# Mutating a minibinder against a PIN domain-containing protein

The target is a bacterial PIN domain-containing protein.

Target sequence: MTKIYLDTCCLNRPFDDQTQERVRLESEAVLAVLSRIERSEWSWAGSDVLTDEIEQTLDTQKLSRAKLLSGFIQENVEIGAREERRAKELQAAGFQLFDALHIACAESAKADVFLSTDDRLLKLAKRLSKRLRIRVENRLVWVEEMI

Starting binder sequence: NRRFINKLRLNTLKIEDAKAKYKAKGKDNEEKAREELNEVFKEGVAESVKLADKIGISPETVEEFFLKLLEAEDDEEEAEIVEKMEEIVEKASQ

Folding the sequences together gives this model.
């Protein structure tokens, strides 16, 4: 079973302004991913980092939606010494703190992919791919490849 | 207790990151870096105090922990402070 790591920024895309074509395409990709998780074709690995980001969401509608969708998470990575050390290694390589934590947790879960829409993260992950133990990919690219 | 420990670990990492950015600041970024550190500290304390009340840990214990983290000079000192706090949390849970 394909295991994905999907963060909260990906969950809000379907509720963003859909007048931009890129936003619409990314929204369709997220819904396709969530549909496969709902049908148990793919599994969703979460983490303490994801939980924290959901809890810190200021927009109450986005918070409620993220909490509802997170109910499909099938396993959770706790942040321990291993994840902290790995995140510091990734920060030293240039990743921002929460990006580094997400990657560390996705690696600990042995996910097949960490799906993101953050272009800065995607570019850095591509440049440093030999330093990573997991594929970091745009969800449009992943959906086109796997669906 | 897991929720408190999780929040404590994440807030510790946020403070460490903000401290590193403050130490690495250039002249043009000093004010912004200091403001970020102050905000992360205040938010971390407030969040942790709320959860600590539910497990019988005093606000003063939480505040002392975060002040020690702020004043810590290196990674070894930070790790020792975190370890001692985790012991306190474990004992409070028994």
């Amino acid at each position: 079973m394909t295991k994905i790591y999907l963060d909260t920024c990906c969950l809000n895309r379907p509720f963003d302004d859909q007048t931009q074509e890129r936003v619409r395409l990314e929204s369709e990709a997220v819904l396709a991913v969530l549909s496969r998780i709902e049908r148990s074709e793919w599994s969703w690995a979460g983490s303490d980092v994801l939980t924290d980001e959901i809890e810190q969401t200021l927009d109450t509608q986005k918070l409620s939606r993220a909490k509802l969708l997170s109910g499909f998470i099938q396993e959770n990575v706790e942040i321990g010494a291993r994840e902290e050390r790995r995140a510091k290694e990734l920060q030293a390589a240039g990743f921002q703190l929460f990006d580094a934590l997400h990657i560390a947790c996705a690696e600990s879960a042995k996910a097949d992919v960490f799906l993101s829409t953050d272009d800065r993260l995607l570019k850095l992950a591509k440049r440093l791919s030999k330093r990573l133990r997991i594929r970091v990919e745009n969800r449009l690219v992943w959906v086109e490849e796997m669906i | 207790n897991r929720r408190f420990i999780n929040k404590l670990r994440l807030n510790t990492l946020k403070i460490e990151d903000a401290k590193a950015k403050y130490k690495a600041k250039g002249k043009d970024n000093e004010e912004k870096a200091r403001e970020e550190l102050n905000e992360v500290f205040k938010e971390g304390v407030a969040e942790s105090v709320k959860l600590a009340d539910k497990i019988g840990i005093s606000p003063e214990t939480v505040e002392e922990f975060f002040l020690k983290l702020l004043e810590a000079e290196d990674d070894e000192e930070e790790a020792e402070i975190v370890e001692k706090m985790e012991e306190i949390v474990e004992k409070a849970s028994q």

All structures and effects here come from computed predictions, not from measurements.

## Lysine 14 to isoleucine

Q: What is the expected binding outcome of mutating the binder's lysine 14 to isoleucine?

A: Probably unchanged binding. Isoleucine gives up the salt bridge to target Asp52 but still rests against target Phe98, suggesting that the charge is dispensable here. Elsewhere, binder Asn6 gains a hydrogen bond to the backbone of target Asp48, while links to target Glu55 and Gln56 disappear. Lys14 stays.

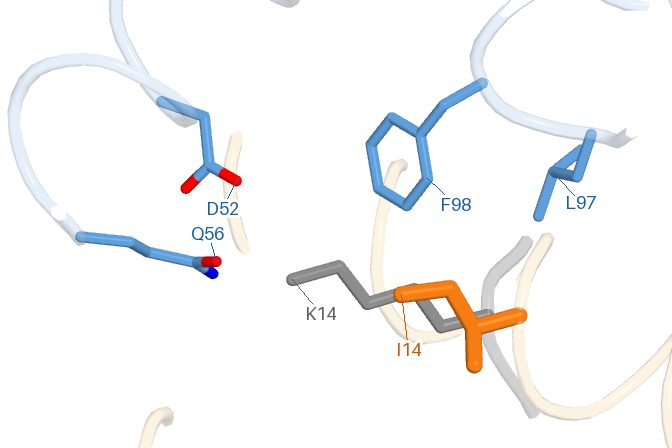
Lysine 14 to isoleucine near target Asp52 and Phe98, with the old side chain gray, the new one orange and target residues blue. In every panel, a dashed line is a polar contact in that particular model; some don't hold up in repeat predictions, and the text doesn't count them.

## Arginine 2 to tyrosine

Q: Relative to the running best, is this variant predicted to bind more tightly or more loosely?

A: Neither; predicted affinity is about the same. Arg2 lies against target Glu78 and forms a salt bridge with it, whereas tyrosine only grazes it. That pairing seems to add little. Arg2 stays.

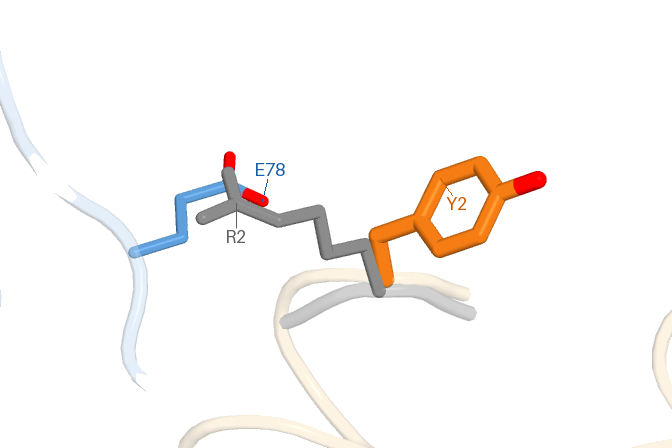
Arginine 2 to tyrosine near target Glu78, with the old binder laid onto the new pose.

## Arginine 2 to glycine, lysine 7 to alanine, leucine 13 to isoleucine, glutamate 47 to phenylalanine

Q: Predict the direction in which these mutations shift affinity.

A: Downward; affinity likely drops, and the binder cannot be placed reliably. The original side chains meet target Glu78 (Arg2), Asp52 and Glu55 (Lys7), Glu84 (Leu13) and Gln56 (Glu47). No single mutation can be blamed, and none is kept.

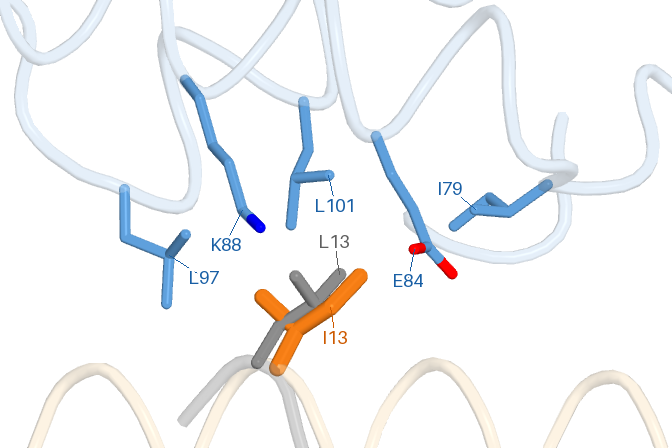
Leucine 13 to isoleucine near target Glu84, Leu97 and Leu101.

## Leucine 13 to phenylalanine

Q: What is the expected binding outcome of this mutation?

A: Probably diminished binding. Leu13, on the binder's first helix, leans on target Glu84; with phenylalanine, the binding mode is uncertain. A rigid, bulky ring may fit poorly here. The mutation is dropped.

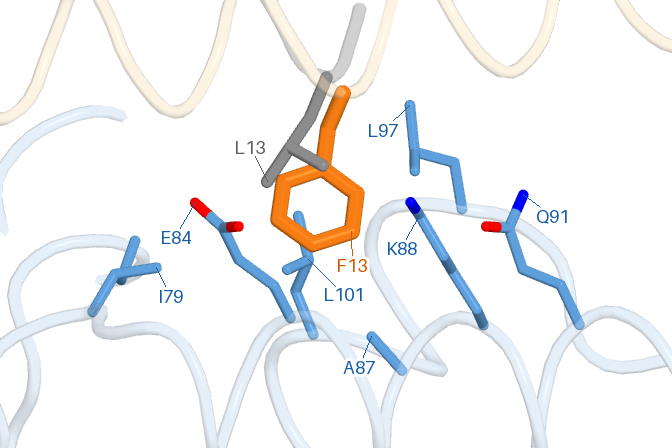
Leucine 13 to phenylalanine near target Glu84, Ala87 and Leu97.

## Leucine 13 to methionine

Q: Is this variant modelled as a tighter or a looser binder than the running best?

A: Much tighter, by prediction. Methionine keeps the contact with target Glu84 and also reaches target Leu97 and Leu101. Its flexible, unbranched chain plausibly enters a hydrophobic patch that branched or aromatic shapes fit less well. Binder Arg9 also settles against target Ile79, although binder Glu16 approaches the like-charged target Glu84. This becomes the running best.

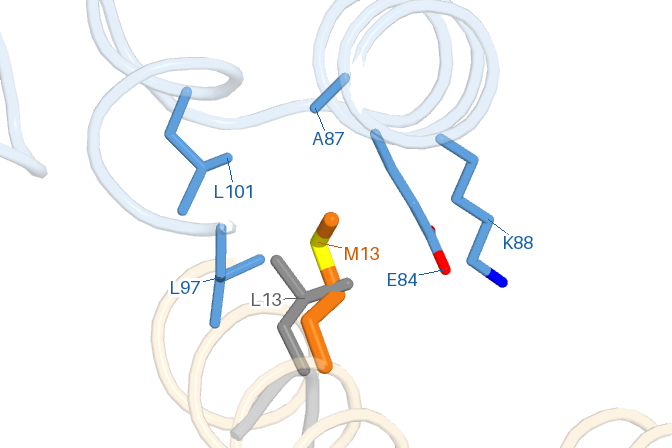
Leucine 13 to methionine near target Glu84, Leu97 and Leu101.

## Leucine 10 to proline

Q: Predict which way this mutation moves affinity.

A: Sharply downward, in the prediction. Leu10 nestles against target Asp52 and Ile79, while the proline variant has no dependable placement. Proline lacks leucine's reach and may also distort the first helix. Leu10 stays.

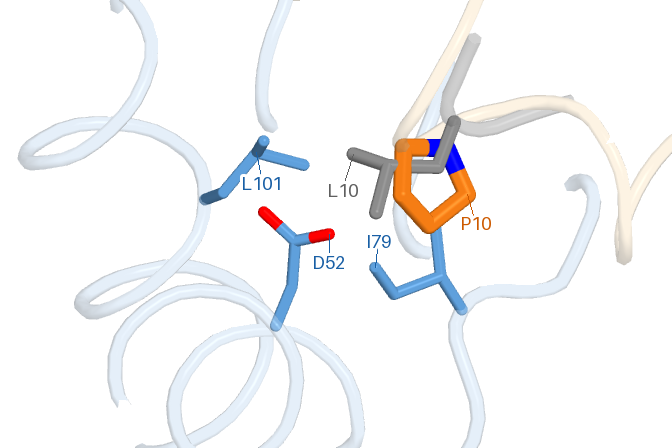
Leucine 10 to proline near target Asp52 and Ile79, laid onto the earlier design's pose.

## Arginine 9 to methionine, lysine 14 to glutamine, aspartate 17 to proline, glutamate 43 to arginine

Q: What binding outcome is expected from these mutations?

A: Probably greatly diminished binding, with no trustworthy arrangement of the complex. Beforehand, Arg9 spans target Ile79 to Glu84, Lys14 meets target Asp52 and Phe98, and Asp17 meets target Gln91 and Leu97; Glu43 only brushes target Gln56. Lost charge pairs or a proline within the helix could each contribute. All are discarded.

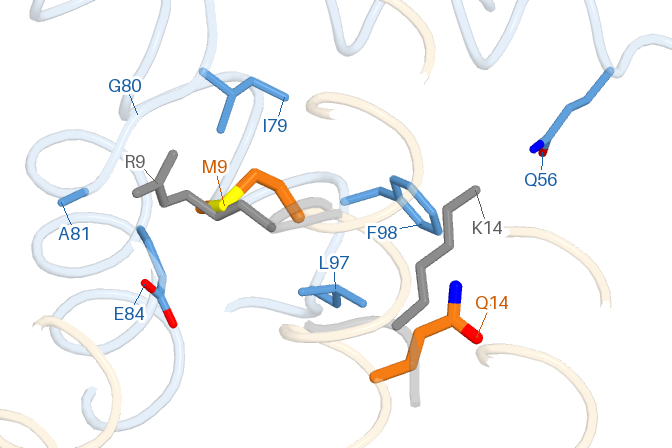
Arginine 9 to methionine and lysine 14 to glutamine near target Ile79, Glu84 and Phe98.

## Arginine 9 to glutamine

Q: Against the running best, is this variant predicted to be tighter or looser?

A: Much looser, as modelled. Arg9 hydrogen-bonds to the backbone of target Ile79, lies along Ile79, Gly80, Ala81 and Glu84, and forms a salt bridge with Glu84. The shorter, neutral glutamine retains only the backbone bond, so arginine's length and charge appear to matter. Arg9 stays.

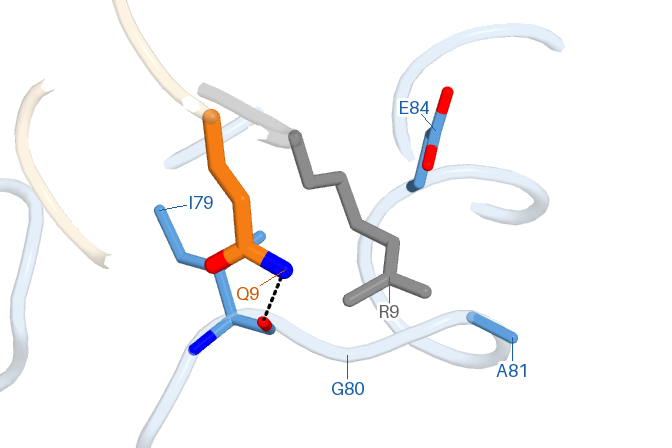
Arginine 9 to glutamine near target Ile79, Gly80, Ala81 and Glu84.

## Arginine 3 to histidine, asparagine 11 to glutamine, isoleucine 15 to valine, proline 59 to alanine

Q: Predict how these mutations shift affinity.

A: Upward; affinity likely rises. None of the original residues touches the target consistently. Now His3 lies against target Glu78 and hydrogen-bonds to it, and Gln11 hydrogen-bonds to target Asp52; Val15 and Ala59 make no lasting contact.

Binder Asn6 also comes to rest on target Glu78, and binder Lys21 bonds to target Gln96. Target Asp52 loses both its salt bridge with binder Lys7 and the like-charged binder Glu47 as a neighbor. The new hydrogen bonds may help, but credit cannot be divided. All four mutations enter the running best.

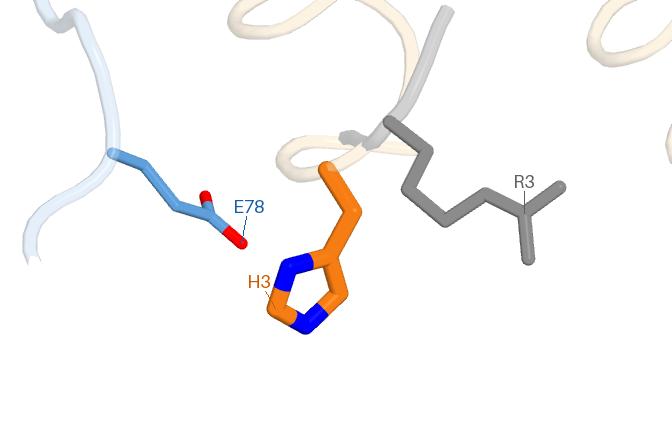
Arginine 3 to histidine near target Glu78.

## Aspartate 75 to glutamate

Q: What is this mutation expected to do to binding?

A: Probably little or nothing. Position 75 sits on the binder's fourth helix, where neither acidic side chain makes lasting contact with the target. Asp75 stays.

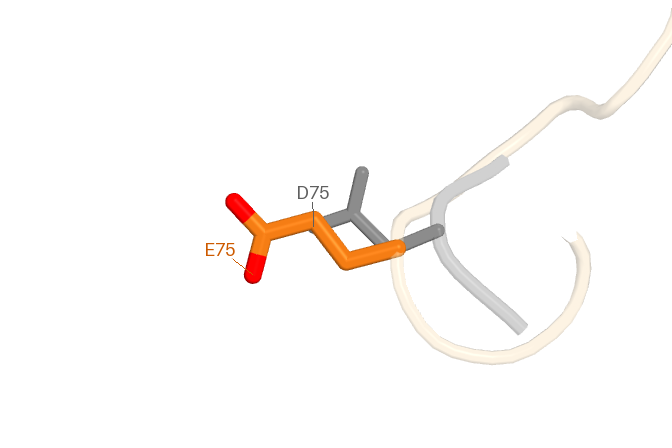
Aspartate 75 to glutamate, with no target residue close enough to draw.

## Leucine 10 to serine

Q: Should this variant be a tighter or a looser binder than the running best?

A: Far looser, by prediction, and its position on the target is uncertain. Small, polar serine presumably cannot replace leucine's packing against target Asp52 and Ile79. Leu10 stays.

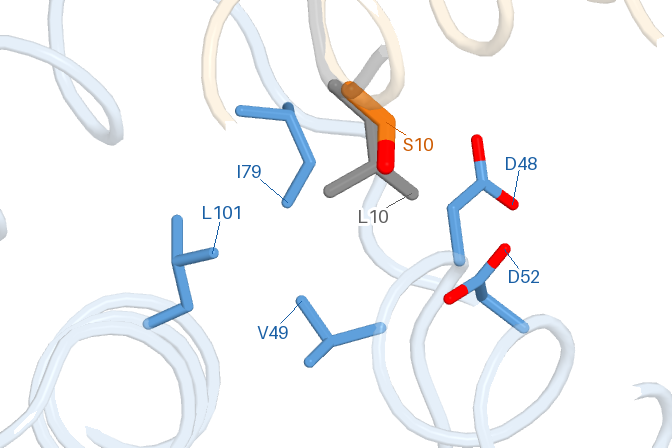
Leucine 10 to serine near target Asp52 and Ile79, laid onto the earlier design's pose.

## Asparagine 6 to lysine, arginine 9 to phenylalanine, glutamine 11 to alanine, glutamate 16 to tyrosine

Q: Predict the direction of the affinity change from these mutations.

A: Downward; affinity likely drops steeply, and no reliable complex emerges. The original residues bond to target Glu78 (Asn6), Ile79 and Glu84 (Arg9), Asp52 (Gln11) and Lys88 (Glu16). Losing Arg9 is a plausible cause, but this variant does not isolate it. None is kept.

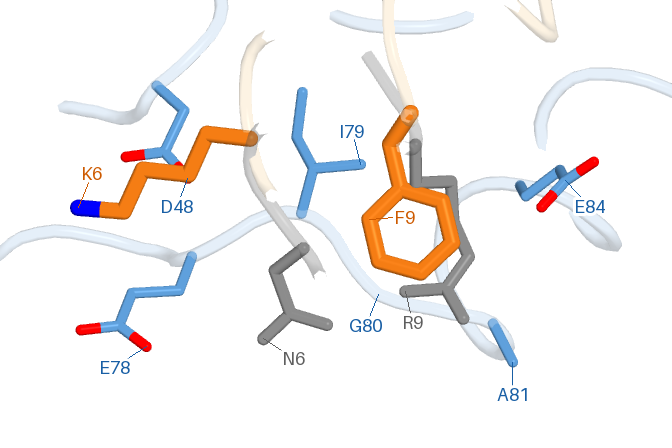
Arginine 9 to phenylalanine and asparagine 6 to lysine near target Glu78, Ile79 and Glu84.

## Arginine 9 to serine

Q: What is the expected binding outcome here?

A: Probably much weaker binding, with the binder's placement in doubt. Serine is uncharged and seems too short to follow arginine along target Ile79, Gly80 and Glu84, consistent with the glutamine result. Arg9 stays.

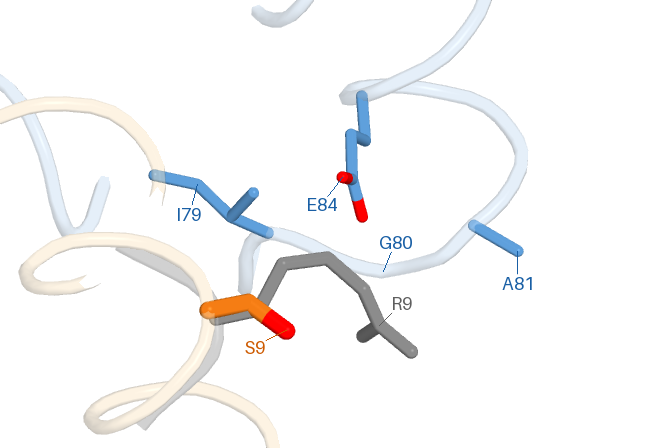
Arginine 9 to serine near target Ile79, Gly80 and Glu84.

## Leucine 10 to valine

Q: Relative to the running best, is this variant predicted to be tighter or looser?

A: Far looser, with no dependable binding mode predicted. Valine is hydrophobic too, but it is shorter and less suited to helices. Packing against target Asp52 and Ile79 apparently needs leucine's size and shape. Leu10 stays.

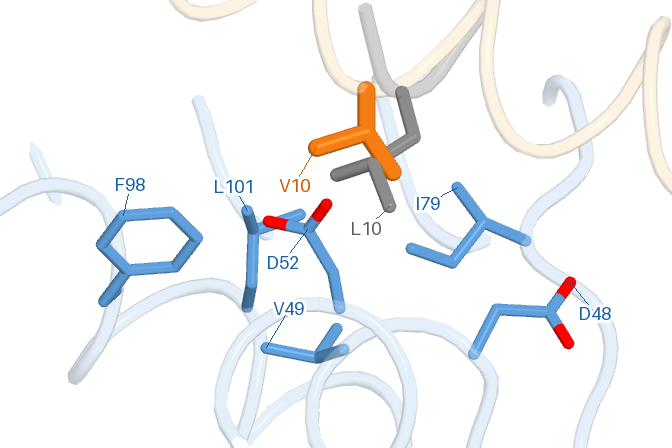
Leucine 10 to valine near target Asp52 and Ile79.

## Glutamate 43 to histidine

Q: Predict which way this mutation shifts affinity.

A: Upward; affinity likely rises. Glu43, on the binder's second helix, hardly reaches target Gln56. Histidine rests against it and hydrogen-bonds to target Asp52. Trading a negative charge for a hydrogen-bond donor plausibly suits this acidic surface. His43 joins the running best.

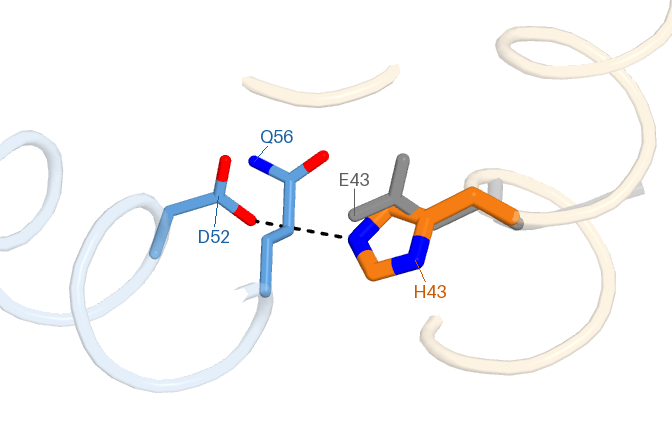
Glutamate 43 to histidine near target Asp52 and Gln56.

## Lysine 7 to methionine, leucine 10 to phenylalanine, methionine 13 to arginine, lysine 21 to methionine

Q: What binding outcome is expected from this set?

A: Probably greatly diminished binding, without a credible placement. In the running best, Lys7 pairs with target Asp48, Lys21 bonds to target Gln96, and Leu10 and Met13 supply packing that includes target Ile79 and Leu101. A ring at 10 or a charge at 13 may fit badly, though the effects cannot be separated. All are discarded.

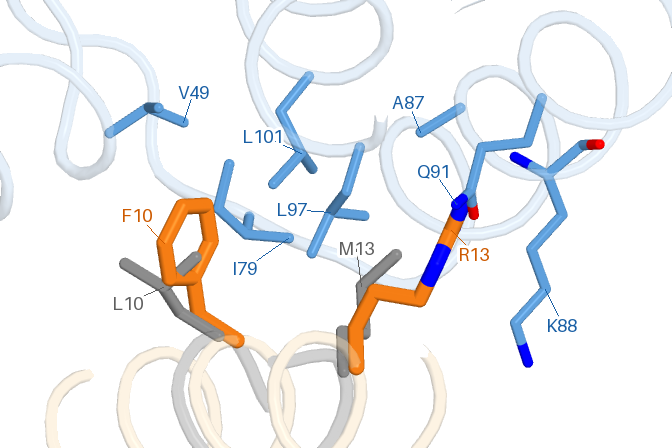
Methionine 13 to arginine and leucine 10 to phenylalanine near target Ile79, Leu97 and Leu101, laid onto the earlier design's pose.

## Lysine 14 to arginine, glutamate 16 to alanine, lysine 21 to arginine, glutamate 47 to isoleucine

Q: Is this variant modelled as tighter or looser than the running best?

A: Looser, by prediction. Arg14 keeps the contacts with target Asp52 and Phe98 and adds a hydrogen bond to target Gln56. Ala16 and Ile47 remove like charges near target Glu84 and Glu55. However, Arg21 lacks lysine's bond to target Gln96, and binder Leu10 loses contact with target Ile79. These losses may outweigh the gains, but no mutation is isolated. None is kept.

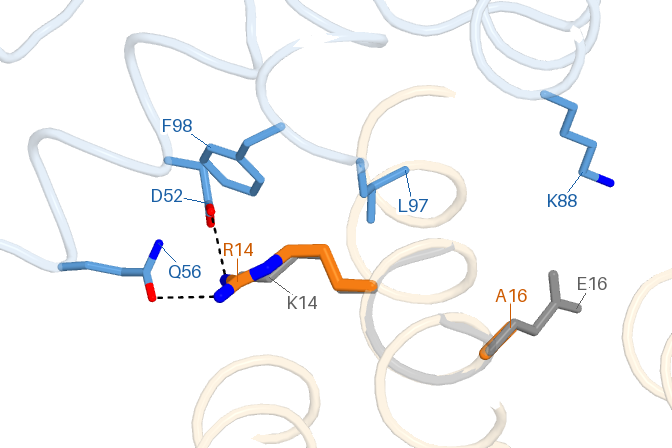
Lysine 14 to arginine and glutamate 16 to alanine near target Asp52, Gln56, Lys88 and Phe98.

## The resulting design

The best design carries His3, Gln11, Met13, Val15, His43 and Ala59. Its interface is modelled with confidence, and its predicted binding is far stronger than at the start.

Final binder sequence: NRHFINKLRLQTMKVEDAKAKYKAKGKDNEEKAREELNEVFKHGVAESVKLADKIGISAETVEEFFLKLLEAEDDEEEAEIVEKMEEIVEKASQ

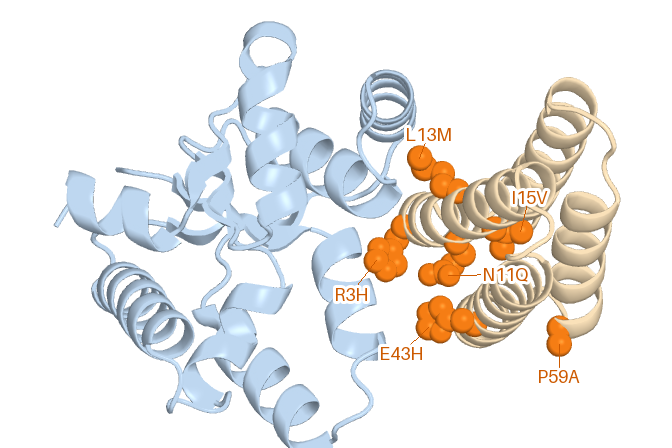
The final complex, with the target pale blue, the binder pale orange and side chains that differ from the start as orange spheres.

## What this target wants from a binder

The predictions favor an interface carried by the binder's first helix, especially long, positive Arg9 against target Ile79 and Glu84, hydrophobic Leu10 against target Asp48, Asp52 and Ile79, and flexible Met13 reaching target Leu101.

Around these, they favor hydrogen-bond donors facing the target's acidic residues: His43 at Asp52 and, on evidence from a combined variant, His3 at Glu78 and Gln11 at Asp52. Binder positions 2, 14 and 75 tolerate the single mutations tried.

They argue against shorter, neutral side chains at binder position 9, against proline, serine or valine at 10, and against phenylalanine at 13.